# Tuning a minibinder against an Asp23/Gls24 family protein

The starting design is a 64-residue minibinder whose second strand pairs with a target strand while its helices rest against a neighbouring loop and helix. The target is an Asp23/Gls24 family envelope stress response protein from Corynebacterium falsenii.

Target sequence: MTNPTRTGADAISAASLVKLVESIPGVAGMEAGVVSTLRAIDARIRRRNGDQRARYGLVIDHEQHLVTVEVSLNHGTRVLTVVEKIQHAIKDALRDALSDAATDYTVLVRVQSMS

Starting binder: MVLVLEVEDGNLAFIFRGKNKEEAEKELEKFIEQSSEFLSEKELKEFKERLAKGKVKYKVEKEQ

Here is the predicted structure of the unmutated complex.
Amino acid sequence: MTNPTRTGADAISAASLVKLVESIPGVAGMEAGVVSTLRAIDARIRRRNGDQRARYGLVIDHEQHLVTVEVSLNHGTRVLTVVEKIQHAIKDALRDALSDAATDYTVLVRVQSMS
Amino acid sequence: MVLVLEVEDGNLAFIFRGKNKEEAEKELEKFIEQSSEFLSEKELKEFKERLAKGKVKYKVEKEQ
């Protein structure tokens, strides 16, 4: 019964945001299998919506206007600078896709230790 | 079994892992030392302030 409607959820996906984040200099990668917190969040969202997965280390919660992303950063990365770039890039992508200047998503960035 | 140390401040969290609490805390100290090698004094101060303000949580995760 969702066939005829394109909503904000259809206009943007976790996979597209992962590709965006992976393109940011300083980001080494994103892997869902490393993060139990993201899997717990994804499970709650899937029960409500039945469709979201934290497969790439990024979960979108459109009900709470929240994106949670877990990243590994390259050695020598200016951590807070790259985090700000991640947050701005995701917010900009959501604003563009949702076509609503009032969209106020929060982006939580979880930085895994650099090994 | 992996012990996870999370330090969360607002929209940012840092995740450190070890086989026990002491090893995870060593990863946090290592992270600060490595960052100090290439951050400016202002950047390092802000970084340490975020870590000091952060809520500390410990969790146990399965490796797979």

All structures and outcomes here are computed rather than measured, so real binding may differ. Each variant is built on the best design so far, called the reference. Mutations always refer to the binder.

## 1. I15F and Q34E

Q: Would this variant bind less well than the reference?

A: Yes, less well, as predicted. Binder Phe15 packs against target Arg110 and Gln112 but loses isoleucine's backbone hydrogen bond to target Ser113. Binder Glu34 only grazes target His75, where glutamine packed. Either change could be responsible, and the reference stays.

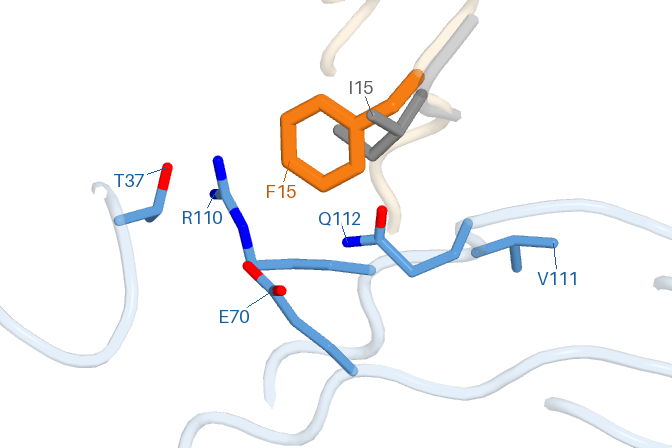
I15F near target Arg110, Val111 and Gln112, with the old side chain gray, the new one orange and target residues blue. Throughout, dashed lines are the polar contacts of just the one model drawn; the text counts only contacts that most of the models share.

## 2. N11F, A13F and R50Y

Q: Are these mutations harmful or helpful?

A: Very harmful in the prediction, which finds no reliable pose. In the reference, binder Asn11 and Ala13 form backbone hydrogen bonds with the target strand, while Arg50 hardly reaches target Leu80. Bulky rings may crowd the strand pairing.

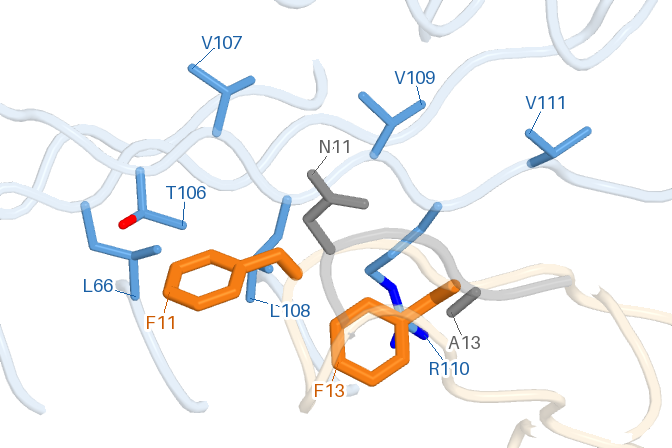
N11F and A13F overlaid on the reference pose, near target Leu108, Val109 and Arg110.

## 3. A13R and F14A

Q: Is predicted binding lower or higher after these mutations?

A: Far lower, with no convincing placement. Alanine removes the binder ring that covers target Val79 and Val111, and arginine puts a positive charge beside target Arg110. Both are plausible liabilities.

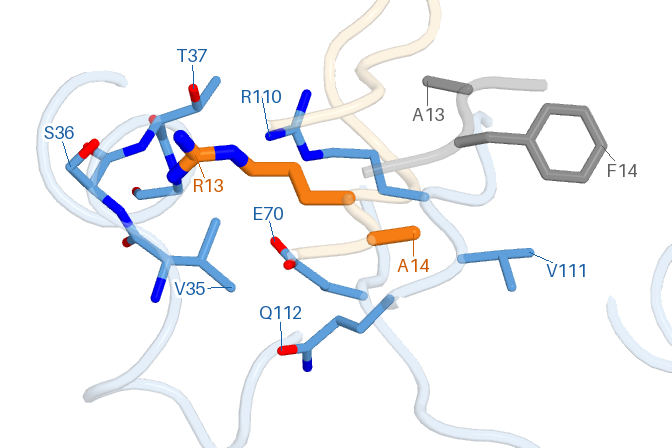
A13R and F14A overlaid on the reference pose, near target Glu70, Arg110 and Val111.

## 4. I15V, R17F and E43T

Q: Can you tell me whether this set improves or worsens predicted binding?

A: It worsens it greatly, leaving the pose uncertain. Valine shortens the binder side chain lying on target Arg110 and Val111. Phenylalanine cannot reproduce binder Arg17's hydrogen bond to target Gln112, nor threonine binder Glu43's salt bridge to target Arg78.

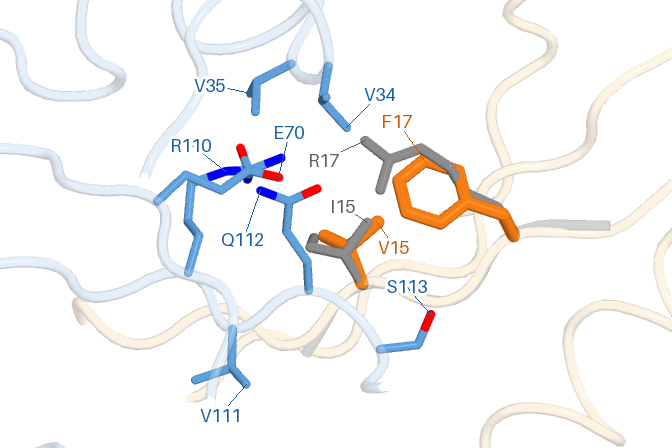
I15V and R17F overlaid on the reference pose, near target Val34, Arg110 and Gln112.

## 5. F14N, F31R and E46N

Q: Would this variant be expected to bind less well than the reference?

A: Yes, far less well, and no dependable pose emerges. Binder Phe14 and Phe31 cover target Val79, Val111 and Met114, a greasy patch that polar replacements probably suit poorly. Removing binder Glu46's charge near target Glu84 does not rescue the variant.

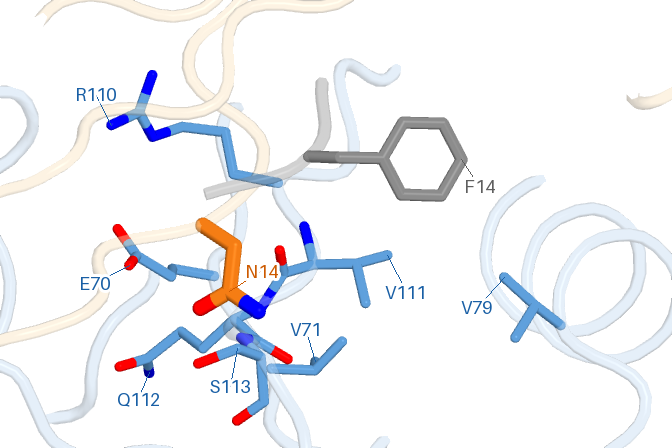
F14N overlaid on the reference pose, near target Val79 and Val111.

## 6. N11D and L12V

Q: Is this pair harmful or helpful?

A: Helpful, according to the prediction. Binder Asp11 keeps asparagine's backbone bonds and adds a hydrogen bond to target Gln87, though packing on target Leu108 disappears. Binder Val12 retains target Val83 but lets go of Val109. The added bond may help, as may valine's preference for strands. Both mutations enter the reference.

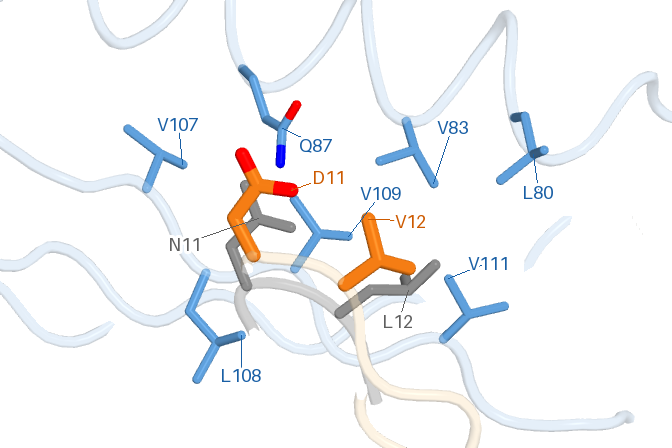
N11D and L12V near target Val83, Gln87 and Val109.

## 7. A13L, R17Y and F38L

Q: Is modelled binding lower or higher after these mutations?

A: Much lower, without a trustworthy pose. Leucine enlarges binder Ala13 within the strand pairing, and tyrosine removes the charge with which binder Arg17 now engages target Glu70. Binder Phe38 also gives up the ring resting on target Gly76 and Thr77. Their separate effects are unknown.

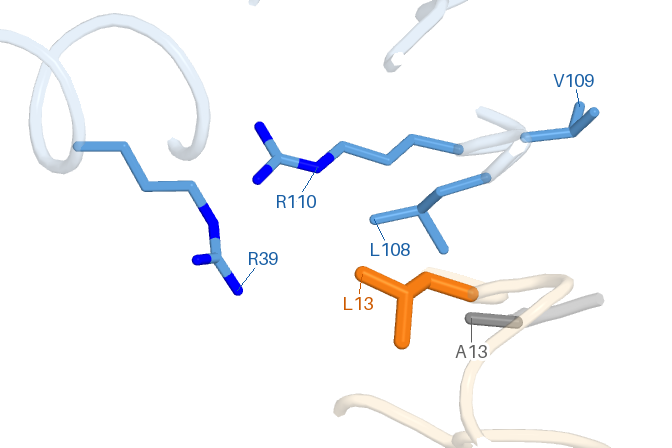
A13L near target Leu108, Val109 and Arg110.

## 8. F16L and F47M

Q: Can you tell me whether this pair improves or worsens predicted binding?

A: It worsens it sharply, and the complex cannot be placed reliably. In the reference, binder Phe16 touches target Ser113 and binder Phe47 touches target Leu80. Both replacements remain hydrophobic, so shape or support for the binder's own fold may matter.

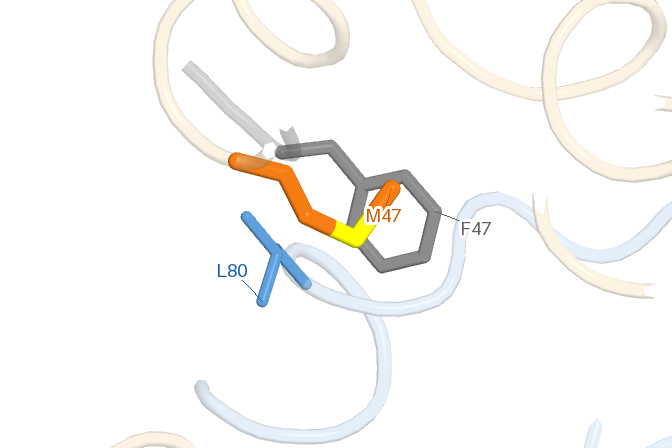
F47M overlaid on the reference pose, near target Leu80.

## 9. F47Q, R50Y and E61L

Q: Would this variant bind less well than the reference?

A: Yes, much less well by prediction, with no settled pose. Binder Phe47 and Arg50 both lie against target Leu80, whose hydrocarbon side chain probably prefers phenylalanine to glutamine. Leucine also cannot supply binder Glu61's hydrogen bond to target Thr37.

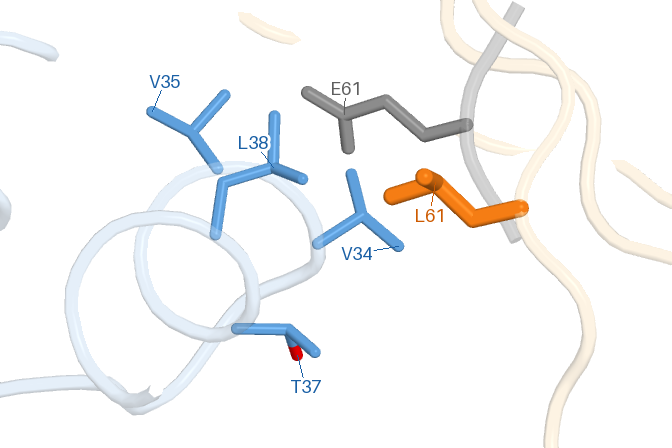
E61L near target Val34, Val35 and Thr37.

## 10. F16A, Q34E and L39S

Q: Are these mutations harmful or helpful?

A: Harmful, the prediction suggests. Binder Ala16 and Glu34 merely brush target Ser113 and His75, respectively, where their predecessors packed. Binder Ser39 loses leucine's contact with target Arg78, and binder Phe14 slips off target Val111. New contacts elsewhere apparently fail to compensate.

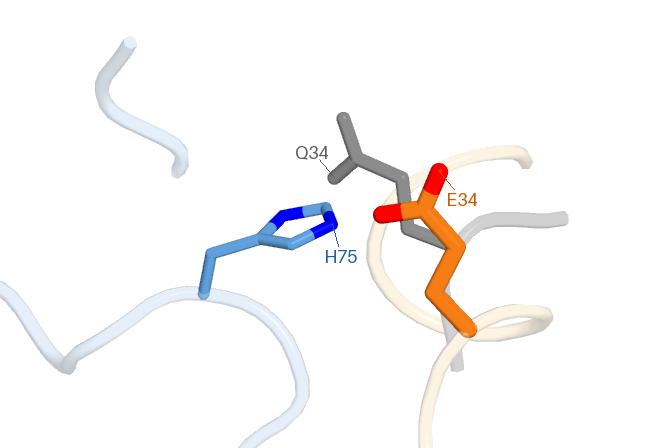
Q34E near target His75.

## 11. I15F, S35Q and F38I

Q: Is predicted binding lower or higher after these mutations?

A: Higher. Binder Ser35 scarcely reached target Val79, but the longer glutamine packs against it and hydrogen-bonds to the backbone of target Thr77 and Val79. Binder Ile38 rests on target Gly76 and Arg78, giving up a backbone bond, while Phe15 repeats its variant 1 contacts.

Glutamine's reach is an attractive explanation, although its effect is not isolated. All three mutations are carried forward.

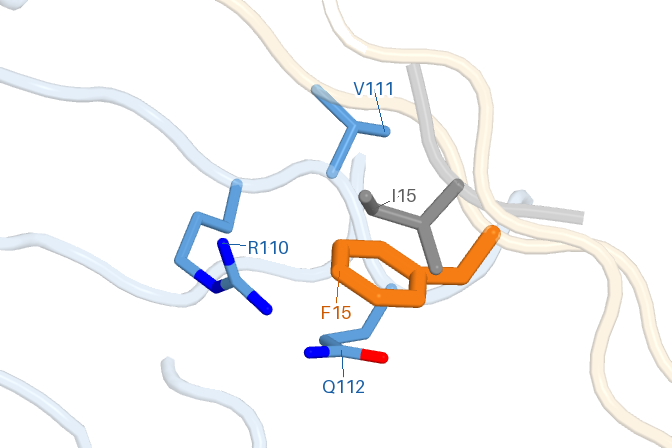
I15F near target Arg110, Val111 and Gln112.

## 12. D11P, F31M and Q34E

Q: Can you tell me whether this set improves or worsens predicted binding?

A: It improves it. Binder Pro11 loses aspartate's extra bond to target Gln87 but preserves the backbone bonds, perhaps stiffening the loop. Binder Met31 keeps target Met114 while releasing Val79, and binder Phe14 gains contact with target Leu80.

Binder Glu34 now hydrogen-bonds to target His75, which it only skimmed in variants 1 and 10, so its role seems to depend on its surroundings. This variant becomes the reference.

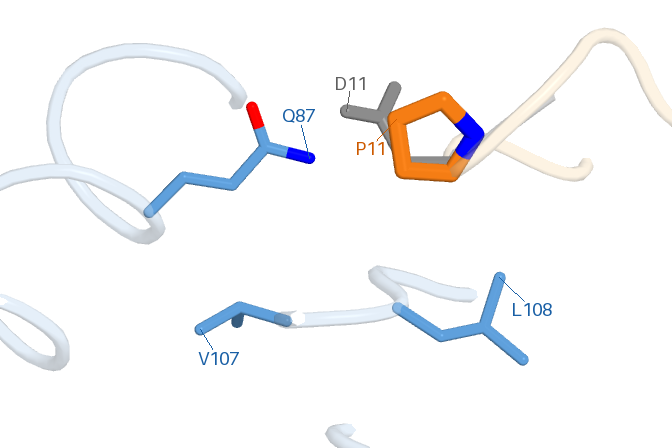
D11P near target Gln87, Val107 and Leu108.

## 13. R17P, E43S and R50K

Q: Would this variant be expected to bind less well than the reference?

A: Yes, far less well, with no credible pose. Proline removes binder Arg17's hydrogen bonds to target Gln112 and may distort the strand. Serine forfeits binder Glu43's salt bridge to target Arg78, while lysine is a milder change beside target Leu80.

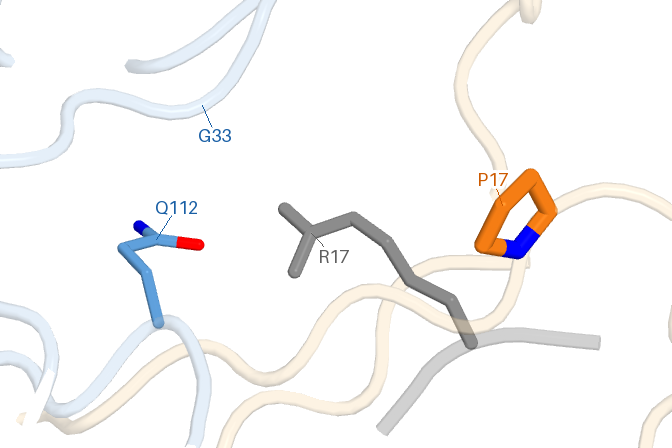
R17P overlaid on the reference pose, near target Gly33 and Gln112.

## 14. R17N, I38V and F47K

Q: Are these mutations harmful or helpful?

A: Severely harmful in the model, leaving the placement unresolved. Asparagine may be too short to reach target Gln112, valine trims the binder side chain on target Gly76, and lysine puts charge where binder Phe47 covered target Leu80.

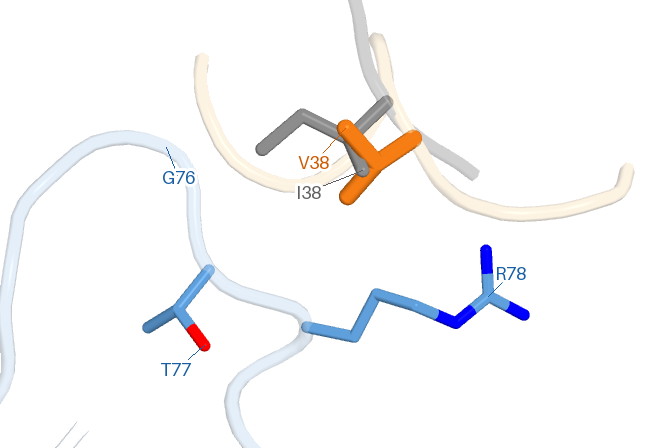
I38V overlaid on the reference pose, near target Gly76, Thr77 and Arg78.

## 15. E6W, V12I and F15R

Q: Is predicted binding lower or higher after these mutations?

A: Far lower, and the pose shifts. Binder Trp6 packs on target Arg110 in place of a salt bridge, and binder Arg15 loses phenylalanine's contact with that residue, possibly through charge repulsion. Binder Ile12 still meets target Val83, but binder Arg17 loses its bonds to target Gln112.

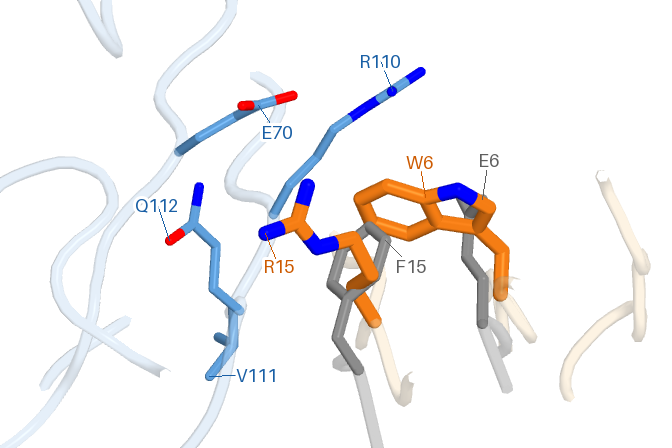
F15R and E6W near target Glu70, Arg110 and Gln112.

## 16. E6A and F47W

Q: Can you tell me whether this pair improves or worsens predicted binding?

A: It worsens it greatly. Binder Ala6 cannot form the salt bridge to target Arg110. Binder Trp47 still packs on target Leu80, but binder Phe14 no longer does. Variant 15 shares both losses, so either may matter.

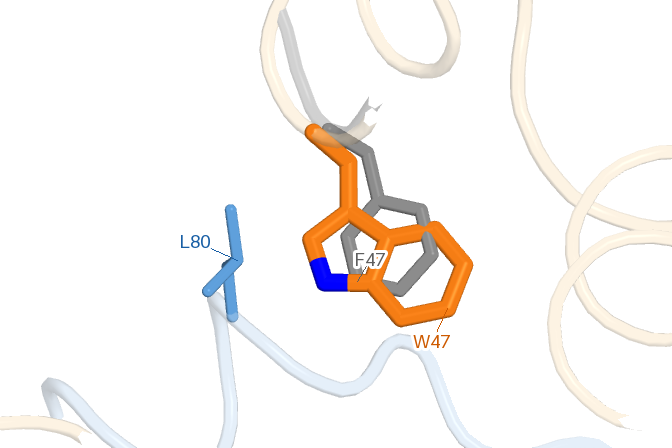
F47W near target Leu80.

## 17. E34D, I38V and R50F

Q: Would this variant bind less well than the reference?

A: Yes, it is predicted to bind less well. Binder Asp34 packs on target His75 but moves its hydrogen bond to the backbone of target Gly76. Binder Val38 adds contact with target Arg78, and Phe50 stays on target Leu80 as arginine did. These contacts do not clearly explain the decline.

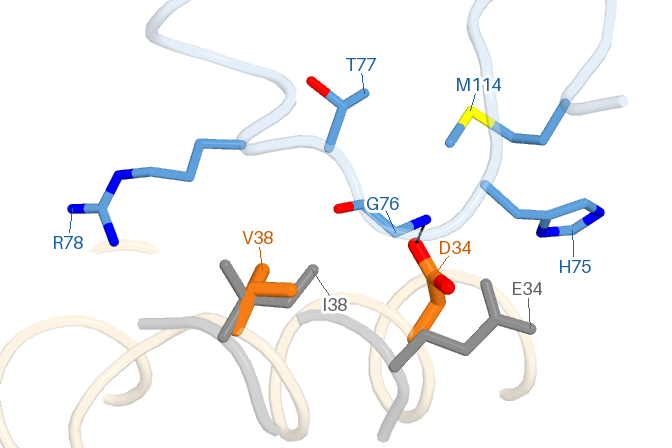
I38V and E34D near target His75, Gly76 and Arg78.

## What the predictions favor

The best design is variant 12, with a confidently modelled interface and far better predicted binding than the start. It carries N11P, L12V, I15F, F31M, Q34E, S35Q and F38I.

Final binder: MVLVLEVEDGPVAFFFRGKNKEEAEKELEKMIEEQSEILSEKELKEFKERLAKGKVKYKVEKEQ

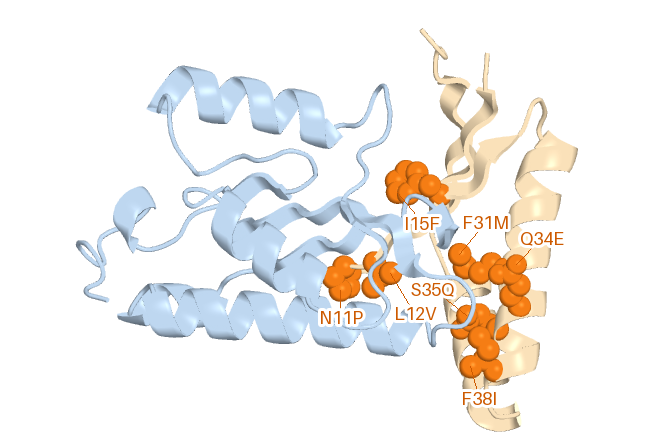
The final complex, with the target pale blue, the binder pale orange and side chains that differ from the start as orange spheres.

Because mutations come in groups, preferences at single positions are inferences. The predictions favor a binder strand paired with target Val109 and Val111, with a small alanine at position 13 and proline accommodated at 11. Hydrophobic binder Val12, Phe14, Met31 and Phe47 cover target Val79, Leu80, Val83 and Met114, while Phe15 lies on target Arg110 and Gln112.

Around this core, they favor acidic binder Glu6 and Glu43 facing target Arg110 and Arg78. They also favor long polar side chains: binder Arg17 reaching target Gln112, Glu34 reaching target His75, and Gln35 reaching the target backbone at Thr77 and Val79.

The changes to avoid are those that accompany large predicted losses: enlarging binder Ala13, replacing Phe14, Arg17 or Phe47, and removing either acid that faces a target arginine.